Engineer: The target is a DUF3168 domain-containing protein from Tsukamurella.

Target sequence: MTVRVQVDPMPAMRDWLRANMPAAGWVRATLPTDWTPKAAAGVILSDDGGPAEYPIRTTHTVRITAWGGDKTTVRDLAAEAAGRLVDGRPPGIVHTSKRASAVLDARDQGTGAYLASVLITSQARMKDL

Starting minibinder: SQELLKHLNKISYEDLKIFRPKFAKLSKEFGGENEKIFEILAKELPPEFKELFDYLLKQGISIVKADPEKNEITFLYKDGSKLIVSPSPN

Backbone model:
């Protein structure tokens, strides 16, 4: 009898996206230290959570947030990241829903930073302990 | 900023398109008072809006403009900073 445990899918998803999306200057969990709109544009992948179904899978709302110096750049990064993750097979991901949220773009008026955000839903495989 | 976008991403483009003119009209009527406007709109709009409004009130974030024409919503944080959000059609 083998115990099944949840696996955090986010490191593998970030590594995969970084390897498969050259347009992104970086793919991270958090904004680079001292990042400004003049720095390289990149993508944050965040795990907004979801239910676990033992012994099979966990479901994750994955939030894609692009940061950059202009609206077109961040919108294109967010859309590309979503498209690649929906179509791709990151290690440990069983399925990603073809249904994603709309892309929202935003501008921080004080810093001049541009953001774009989109949600996807991925199902991750559990593993044997 | 990312946490606000988390709540907004749950709302469809079409529902945000309906939201902006309703907010603009009520804002003129109630002098921009978010709590009253949100109370009314939560009854007229899908439940995701109530979740957003509760978050905004809890964080002290206000909507200062919801432009029907420019496809923009402007949020004002407690510290005086602003975030201008534009939904994109799919």

Analyst: All structures here, and all gains, losses and ties, are computed rather than measured.

Engineer: Quick sanity check on p.Leu8Val/p.Pro87Trp in the binder: gain, loss, or wash?

Analyst: A predicted wash, so the starting design remains the parent. Val8 in helix 1 and Trp87 in strand 3 rest against target Leu104, as the old residues do. Binder Ser88 loses its backbone pairing with target Val103.

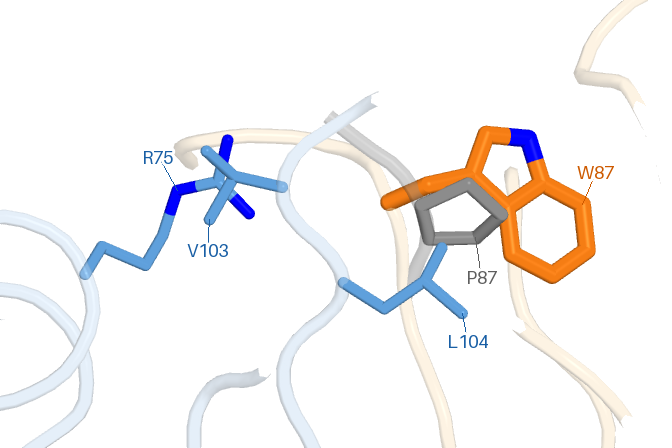
Binder p.Pro87Trp, old side chain gray and new orange, with target Arg75, Val103 and Leu104 in blue. Each close-up shows one of several predicted models, with close polar atoms joined by dashes; the text goes by what most predictions agree on, which may be fewer bonds.

Engineer: Tell me if p.Gln2Asn/p.Ser88Asn compromises binding.

Analyst: No, predicted binding is intact, and the parent stays. Both positions are in loops. The shorter Asn2 gives up hydrogen bonds to target Arg63 and Thr65 and contact with Trp67, while Asn88 adds hydrogen bonds to target Val103 and Asp105. The effects may cancel.

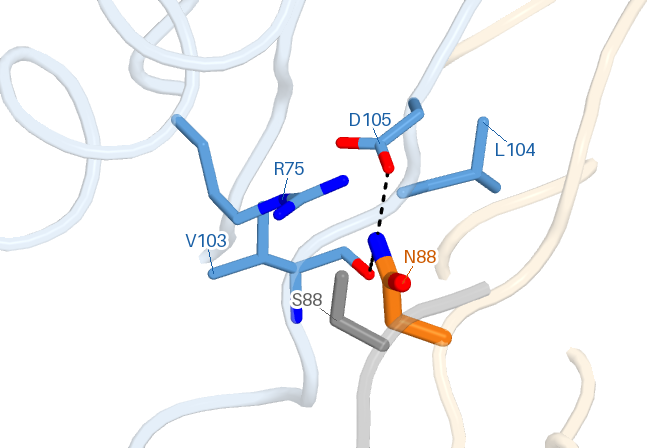
Binder p.Ser88Asn beside target Val103, Leu104 and Asp105.

Engineer: Would you call p.Gln2Asp/p.Ile84Asp a stronger or weaker binder?

Analyst: Stronger, by prediction, and it becomes the parent. Asp2 loses contact with target Trp67 but keeps a hydrogen bond to Thr65 and forms a salt bridge with the positively charged Arg63. In strand 3, Asp84 preserves the backbone pairing with target Arg107 and adds a hydrogen bond to Gln109, which isoleucine's side chain cannot make. Either replacement could account for the gain.

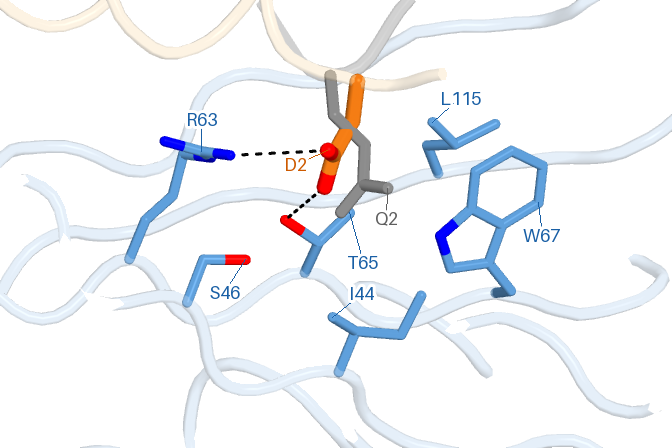
Binder p.Gln2Asp with target Arg63, Thr65 and Trp67.

Engineer: Any binding benefit from p.Ser86Tyr?

Analyst: No predicted benefit, no harm, so the parent stands. This strand 3 position pairs with the backbone of target Asp105 either way. Tyrosine also leans against that residue, apparently to little effect.

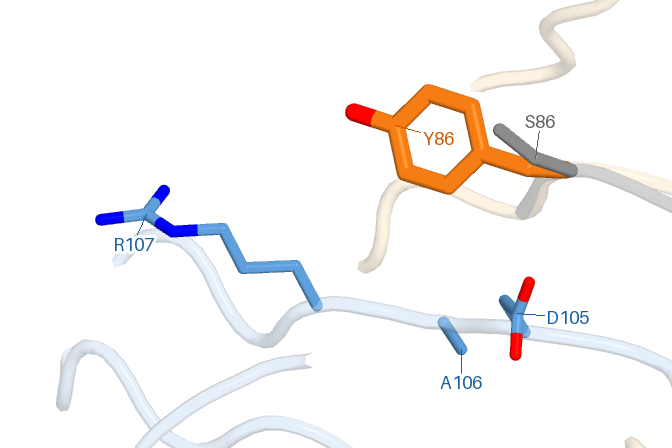
Binder p.Ser86Tyr alongside target Asp105, Ala106 and Arg107.

Engineer: Should p.Ser88Asp/p.Pro89Ile be considered a gain-of-binding variant?

Analyst: No, it is predicted to lose binding and is dropped. In this parent, loop residue Ser88 hydrogen-bonds to target Arg75 and the Val103 backbone. Asp88 loses those bonds, perhaps because target Asp105 repels it. Neither residue at binder position 89 makes a lasting contact, though removing proline could loosen the loop.

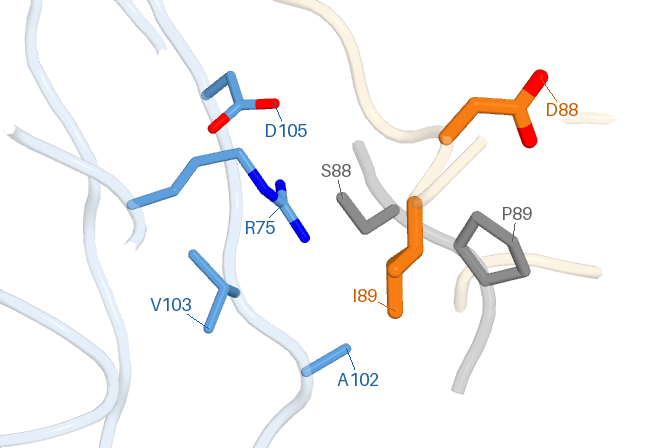
Binder p.Ser88Asp/p.Pro89Ile near target Arg75, Val103 and Asp105.

Engineer: And p.Thr74Gln/p.Ser86Ile: gain, loss, or wash?

Analyst: A computed loss, so neither is kept. Position 74 in strand 2 only grazes target Gln109 before and after, and Ile86 keeps the backbone pairing with target Asp105. Binder Leu8 gains contact with target Leu104, but binder Ser88 loses its pairing with target Val103, which may contribute.

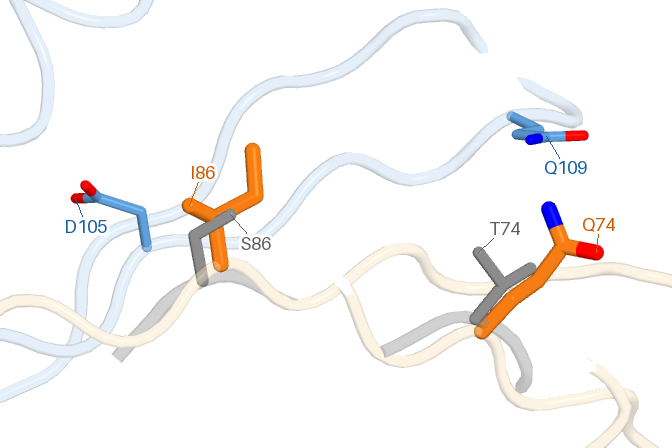
Binder p.Thr74Gln/p.Ser86Ile with target Asp105 and Gln109.

Engineer: Tell me if p.Leu8Ile/p.Ser86Tyr compromises binding.

Analyst: It doesn't; it strengthens predicted binding and gives a new parent. Ile8 settles against target Leu104, which Leu8 only brushes, and binder Leu5 joins it. Tyr86 lies over target Asp105 and Ala106. The gain comes despite lost hydrogen bonds to target Ser117 and Val103. Since tyrosine alone is neutral, isoleucine's hydrophobic fit probably matters, by itself or together with Tyr86.

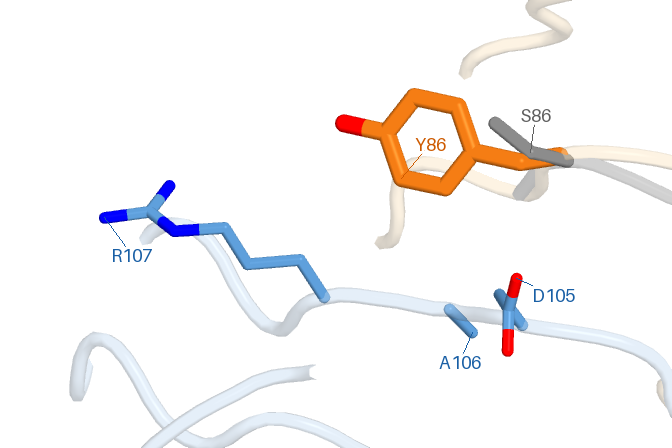
Binder p.Ser86Tyr in this variant, with target Asp105, Ala106 and Arg107.

Engineer: With p.Asp2Met/p.Asn9Gln, is the binder stronger or weaker?

Analyst: Weaker in the model, so the parent stays. Met2 still touches target Thr65 but loses the hydrogen bond to it and the Arg63 salt bridge. In helix 1, Gln9 adds hydrogen bonds to target Arg63 and the Ser117 backbone. Losing the aspartate may outweigh these, though the replacements aren't separated.

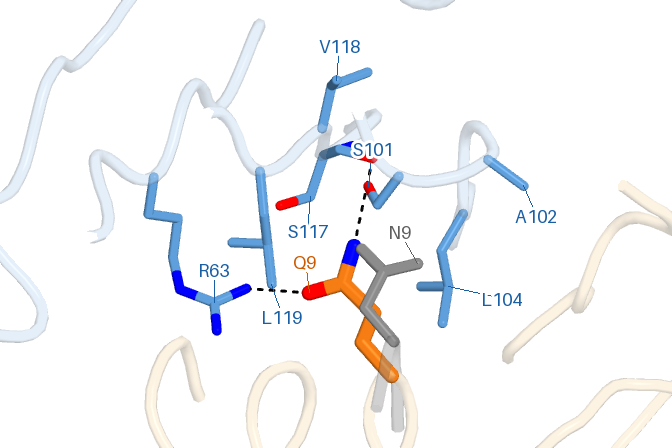
Binder p.Asn9Gln among target Arg63, Leu104, Ser117 and Leu119.

Engineer: Any binding benefit from p.Asp2Asn/p.Asp84Ile?

Analyst: None. It's a large predicted liability and is discarded. Asn2 is about aspartate's size but uncharged, and loses the salt bridge to target Arg63 and the hydrogen bond to Thr65. Ile84 keeps its backbone pairing with target Arg107 but lets go of Gln109. This suggests that at least one of these aspartates matters greatly.

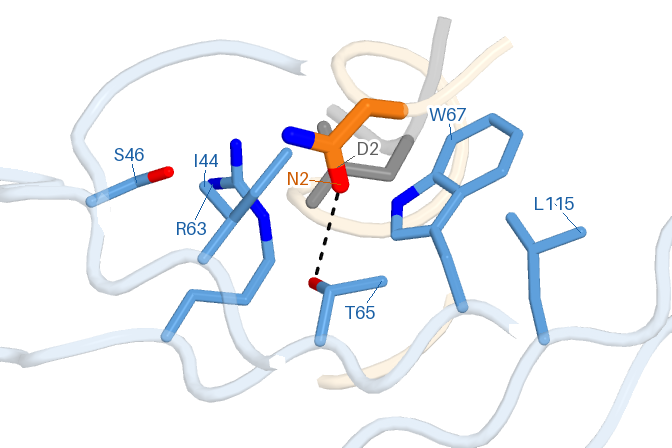
Binder p.Asp2Asn near target Arg63, Thr65 and Trp67.

Engineer: Does p.Ser1Trp/p.Asp2Ser count as a gain-of-binding variant?

Analyst: No, predicted binding falls sharply, and the parent is retained. Unlike Ser1, Trp1 reaches target Trp67, Asp108 and Leu115. Ser2 hydrogen-bonds to target Arg63 and Thr65 but cannot form a salt bridge. Neutral contacts seem a poor substitute for the charge pair, although tryptophan may carry its own cost.

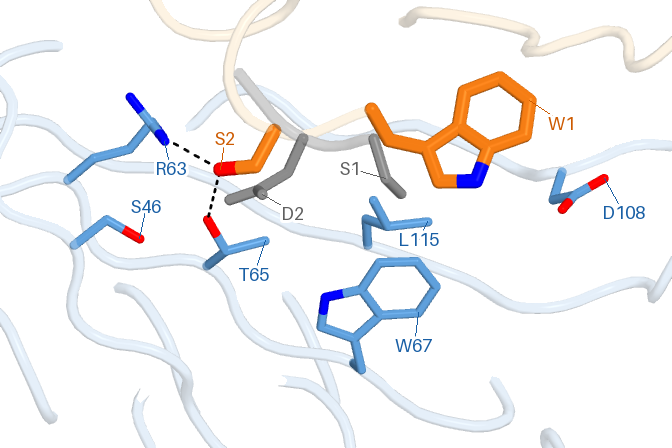
Binder p.Ser1Trp/p.Asp2Ser with target Arg63, Thr65, Trp67, Asp108 and Leu115.

Engineer: Quick check on p.Glu3Tyr/p.Ile8Leu: gain, loss, or wash?

Analyst: A predicted loss, so neither carries forward. In helix 1, Tyr3 contacts target Arg63 more fully than Glu3 does, but removes a negative charge near it. Leu8 slips back from target Leu104, consistent with isoleucine's shape fitting better there.

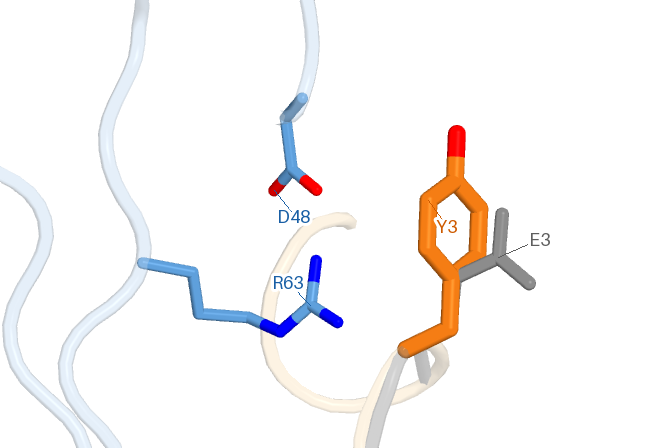
Binder p.Glu3Tyr beside target Asp48 and Arg63.

Engineer: Tell me if p.Lys82Ala compromises binding.

Analyst: Yes, modelled binding is compromised, so Lys82 stays in strand 3. Alanine keeps both the backbone pairing and the packing with target Gln109, so the contacts don't explain the loss.

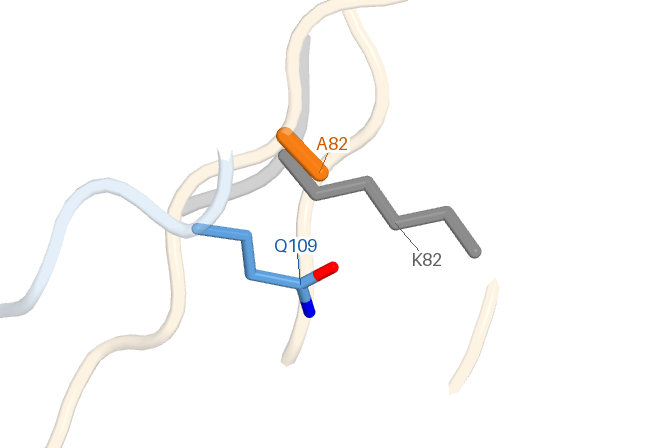
Binder p.Lys82Ala next to target Gln109.

Engineer: Would p.Lys82Leu/p.Asn90Phe give a stronger or weaker binder?

Analyst: Much weaker, by prediction, and it is set aside. In the parent, Lys82 pairs with target Gln109, while the terminal Asn90 skims target Arg75, Ala102 and Val103. The variant cannot be placed reliably on the target, so no particular contact or replacement can be blamed.

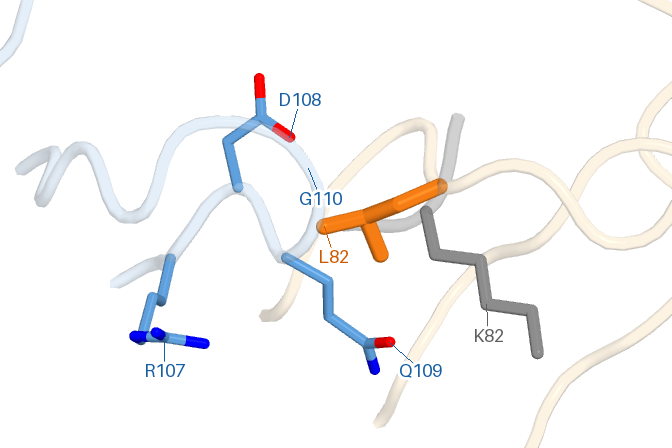
Binder p.Lys82Leu overlaid on the parent's pose, with target Arg107, Asp108, Gln109 and Gly110.

Engineer: Any binding benefit from p.Asn9His?

Analyst: Yes, a predicted benefit, and this becomes the parent. Asn9 touches target Leu104 and Leu119. His9 keeps those, extends to target Arg63, Ser117 and Val118, and hydrogen-bonds to Ser117. A flat ring with polar nitrogens plausibly suits this partly hydrophobic, partly polar patch, even though binder Leu5 and Val85 lose some contact.

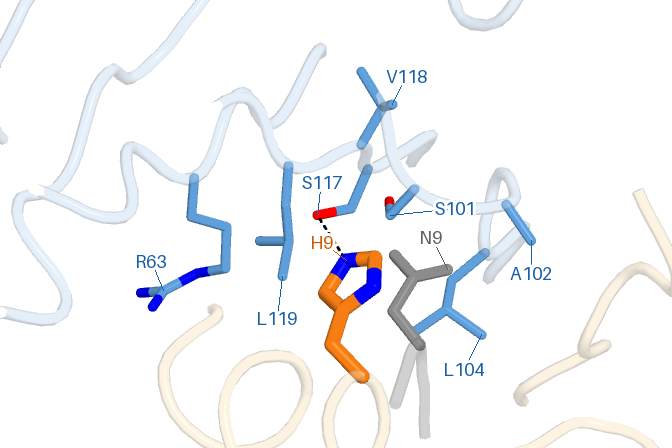
Binder p.Asn9His among target Arg63, Leu104, Ser117, Val118 and Leu119.

Engineer: Should p.Ile8Phe/p.Lys82Gln be considered a gain-of-binding variant?

Analyst: No, it loses predicted binding and isn't kept. Phe8 still meets target Leu104, but binder Leu5 no longer does, perhaps crowded out by the ring. Gln82 adds a hydrogen bond to target Gln109, yet removes lysine's charge. Either change could be responsible.

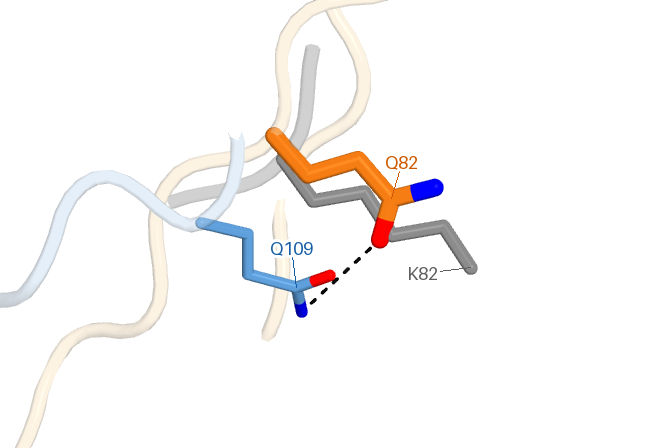
Binder p.Lys82Gln beside target Gln109.

Engineer: What about p.Leu5Val/p.Ser88Leu: gain, loss, or wash?

Analyst: A large computed loss, so the parent holds. Its Leu5 in helix 1 sits against target Leu104, and its Ser88 lightly touches target Ala102 and Val103. Valine is shorter and less suited to helices, but with no trustworthy bound arrangement for this variant, the cause stays open.

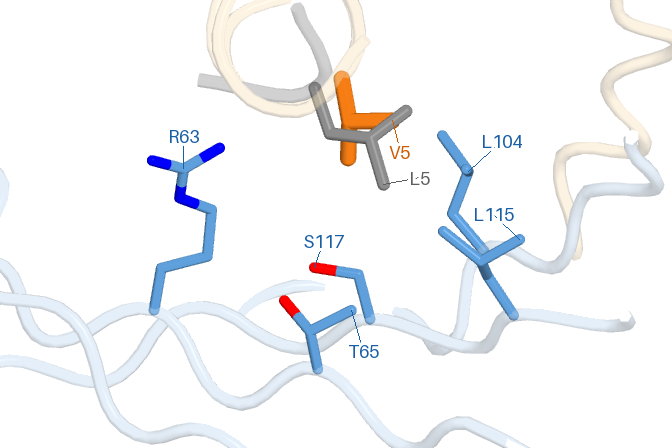
Binder p.Leu5Val with target Leu104, Leu115 and Ser117.

Engineer: Does p.His9Ser compromise binding?

Analyst: Yes, predicted binding drops, and His9 stays. Serine keeps only the contact with target Leu119, losing Arg63, Leu104, Val118 and the hydrogen-bonded Ser117. Binder Leu5 and Val85 recover contacts, but serine appears too small to cover the patch.

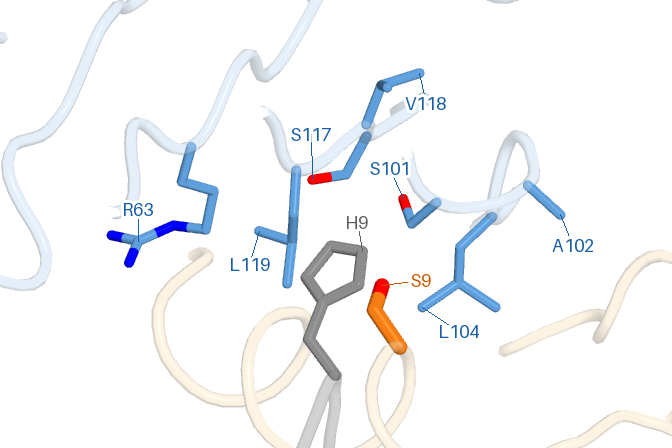
Binder p.His9Ser among target Arg63, Leu104, Ser117 and Leu119.

Engineer: If p.Asp84Pro were made, would you call the result stronger or weaker?

Analyst: Far weaker in prediction, so Asp84 stays. It pairs with the backbone of target Arg107 and hydrogen-bonds to Gln109. Proline lacks a backbone amide hydrogen and fits strands poorly, so it probably disrupts that pairing, though the variant's placement is too uncertain to show this.

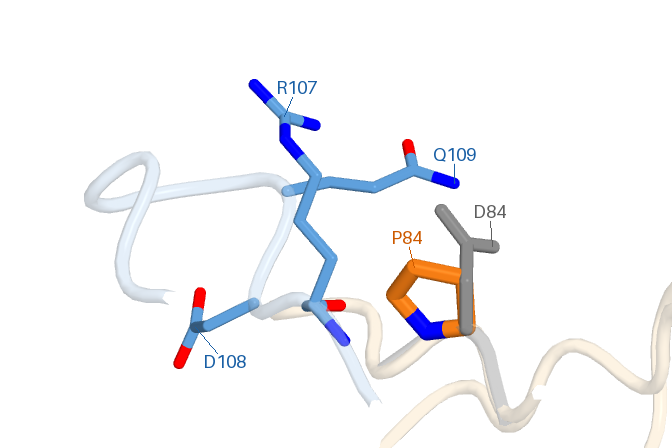
Binder p.Asp84Pro overlaid on the parent's pose, with target Arg107, Asp108 and Gln109.

Engineer: Which design comes out best overall?

Analyst: The one carrying p.Gln2Asp/p.Leu8Ile/p.Asn9His/p.Ile84Asp/p.Ser86Tyr. It is predicted to bind far better than the start, with a confidently modelled interface.

Final sequence: SDELLKHIHKISYEDLKIFRPKFAKLSKEFGGENEKIFEILAKELPPEFKELFDYLLKQGISIVKADPEKNEITFLYKDGSKLDVYPSPN

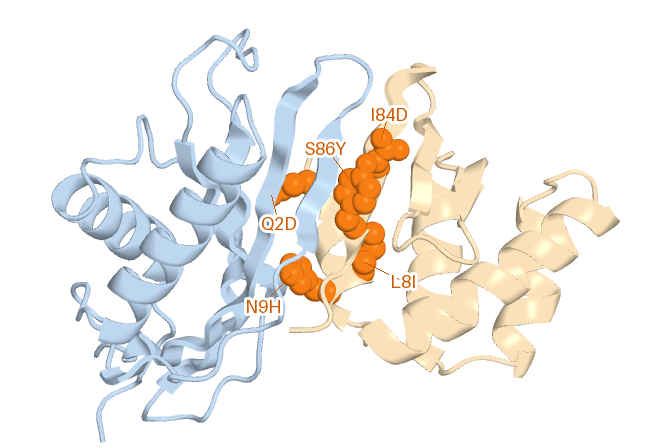
The final complex, target pale blue and binder pale orange, with side chains that differ from the start as orange spheres.

Engineer: What does this target want from a binder?

Analyst: The predictions favor a helix lying across the target's strands, plus a strand paired with its backbone. Just before the helix, they favor aspartate at binder position 2, facing target Arg63 and Thr65. Within it, they favor the aliphatic Leu5 and Ile8 against target Leu104, and histidine at position 9 covering target Ser117 through Leu119. Binder Lys6 also contacts target Asp48 and Arg63, but is never varied.

Along the strand, binder Lys82, Asp84 and Tyr86 pair with target Gln109, Arg107 and Asp105 respectively, while binder Leu83 rests on target Ala106 and Asp108. The predictions favor keeping lysine at 82 and a hydrogen-bonding aspartate at 84. Tyrosine at 86 accompanies a gain only together with Ile8.

They argue against proline at 84, alanine at 82, serine at 9 and, from paired replacements only, removing the charge at 2. Added contacts alone do not ensure better predicted binding, particularly when the salt bridge to target Arg63 is given up.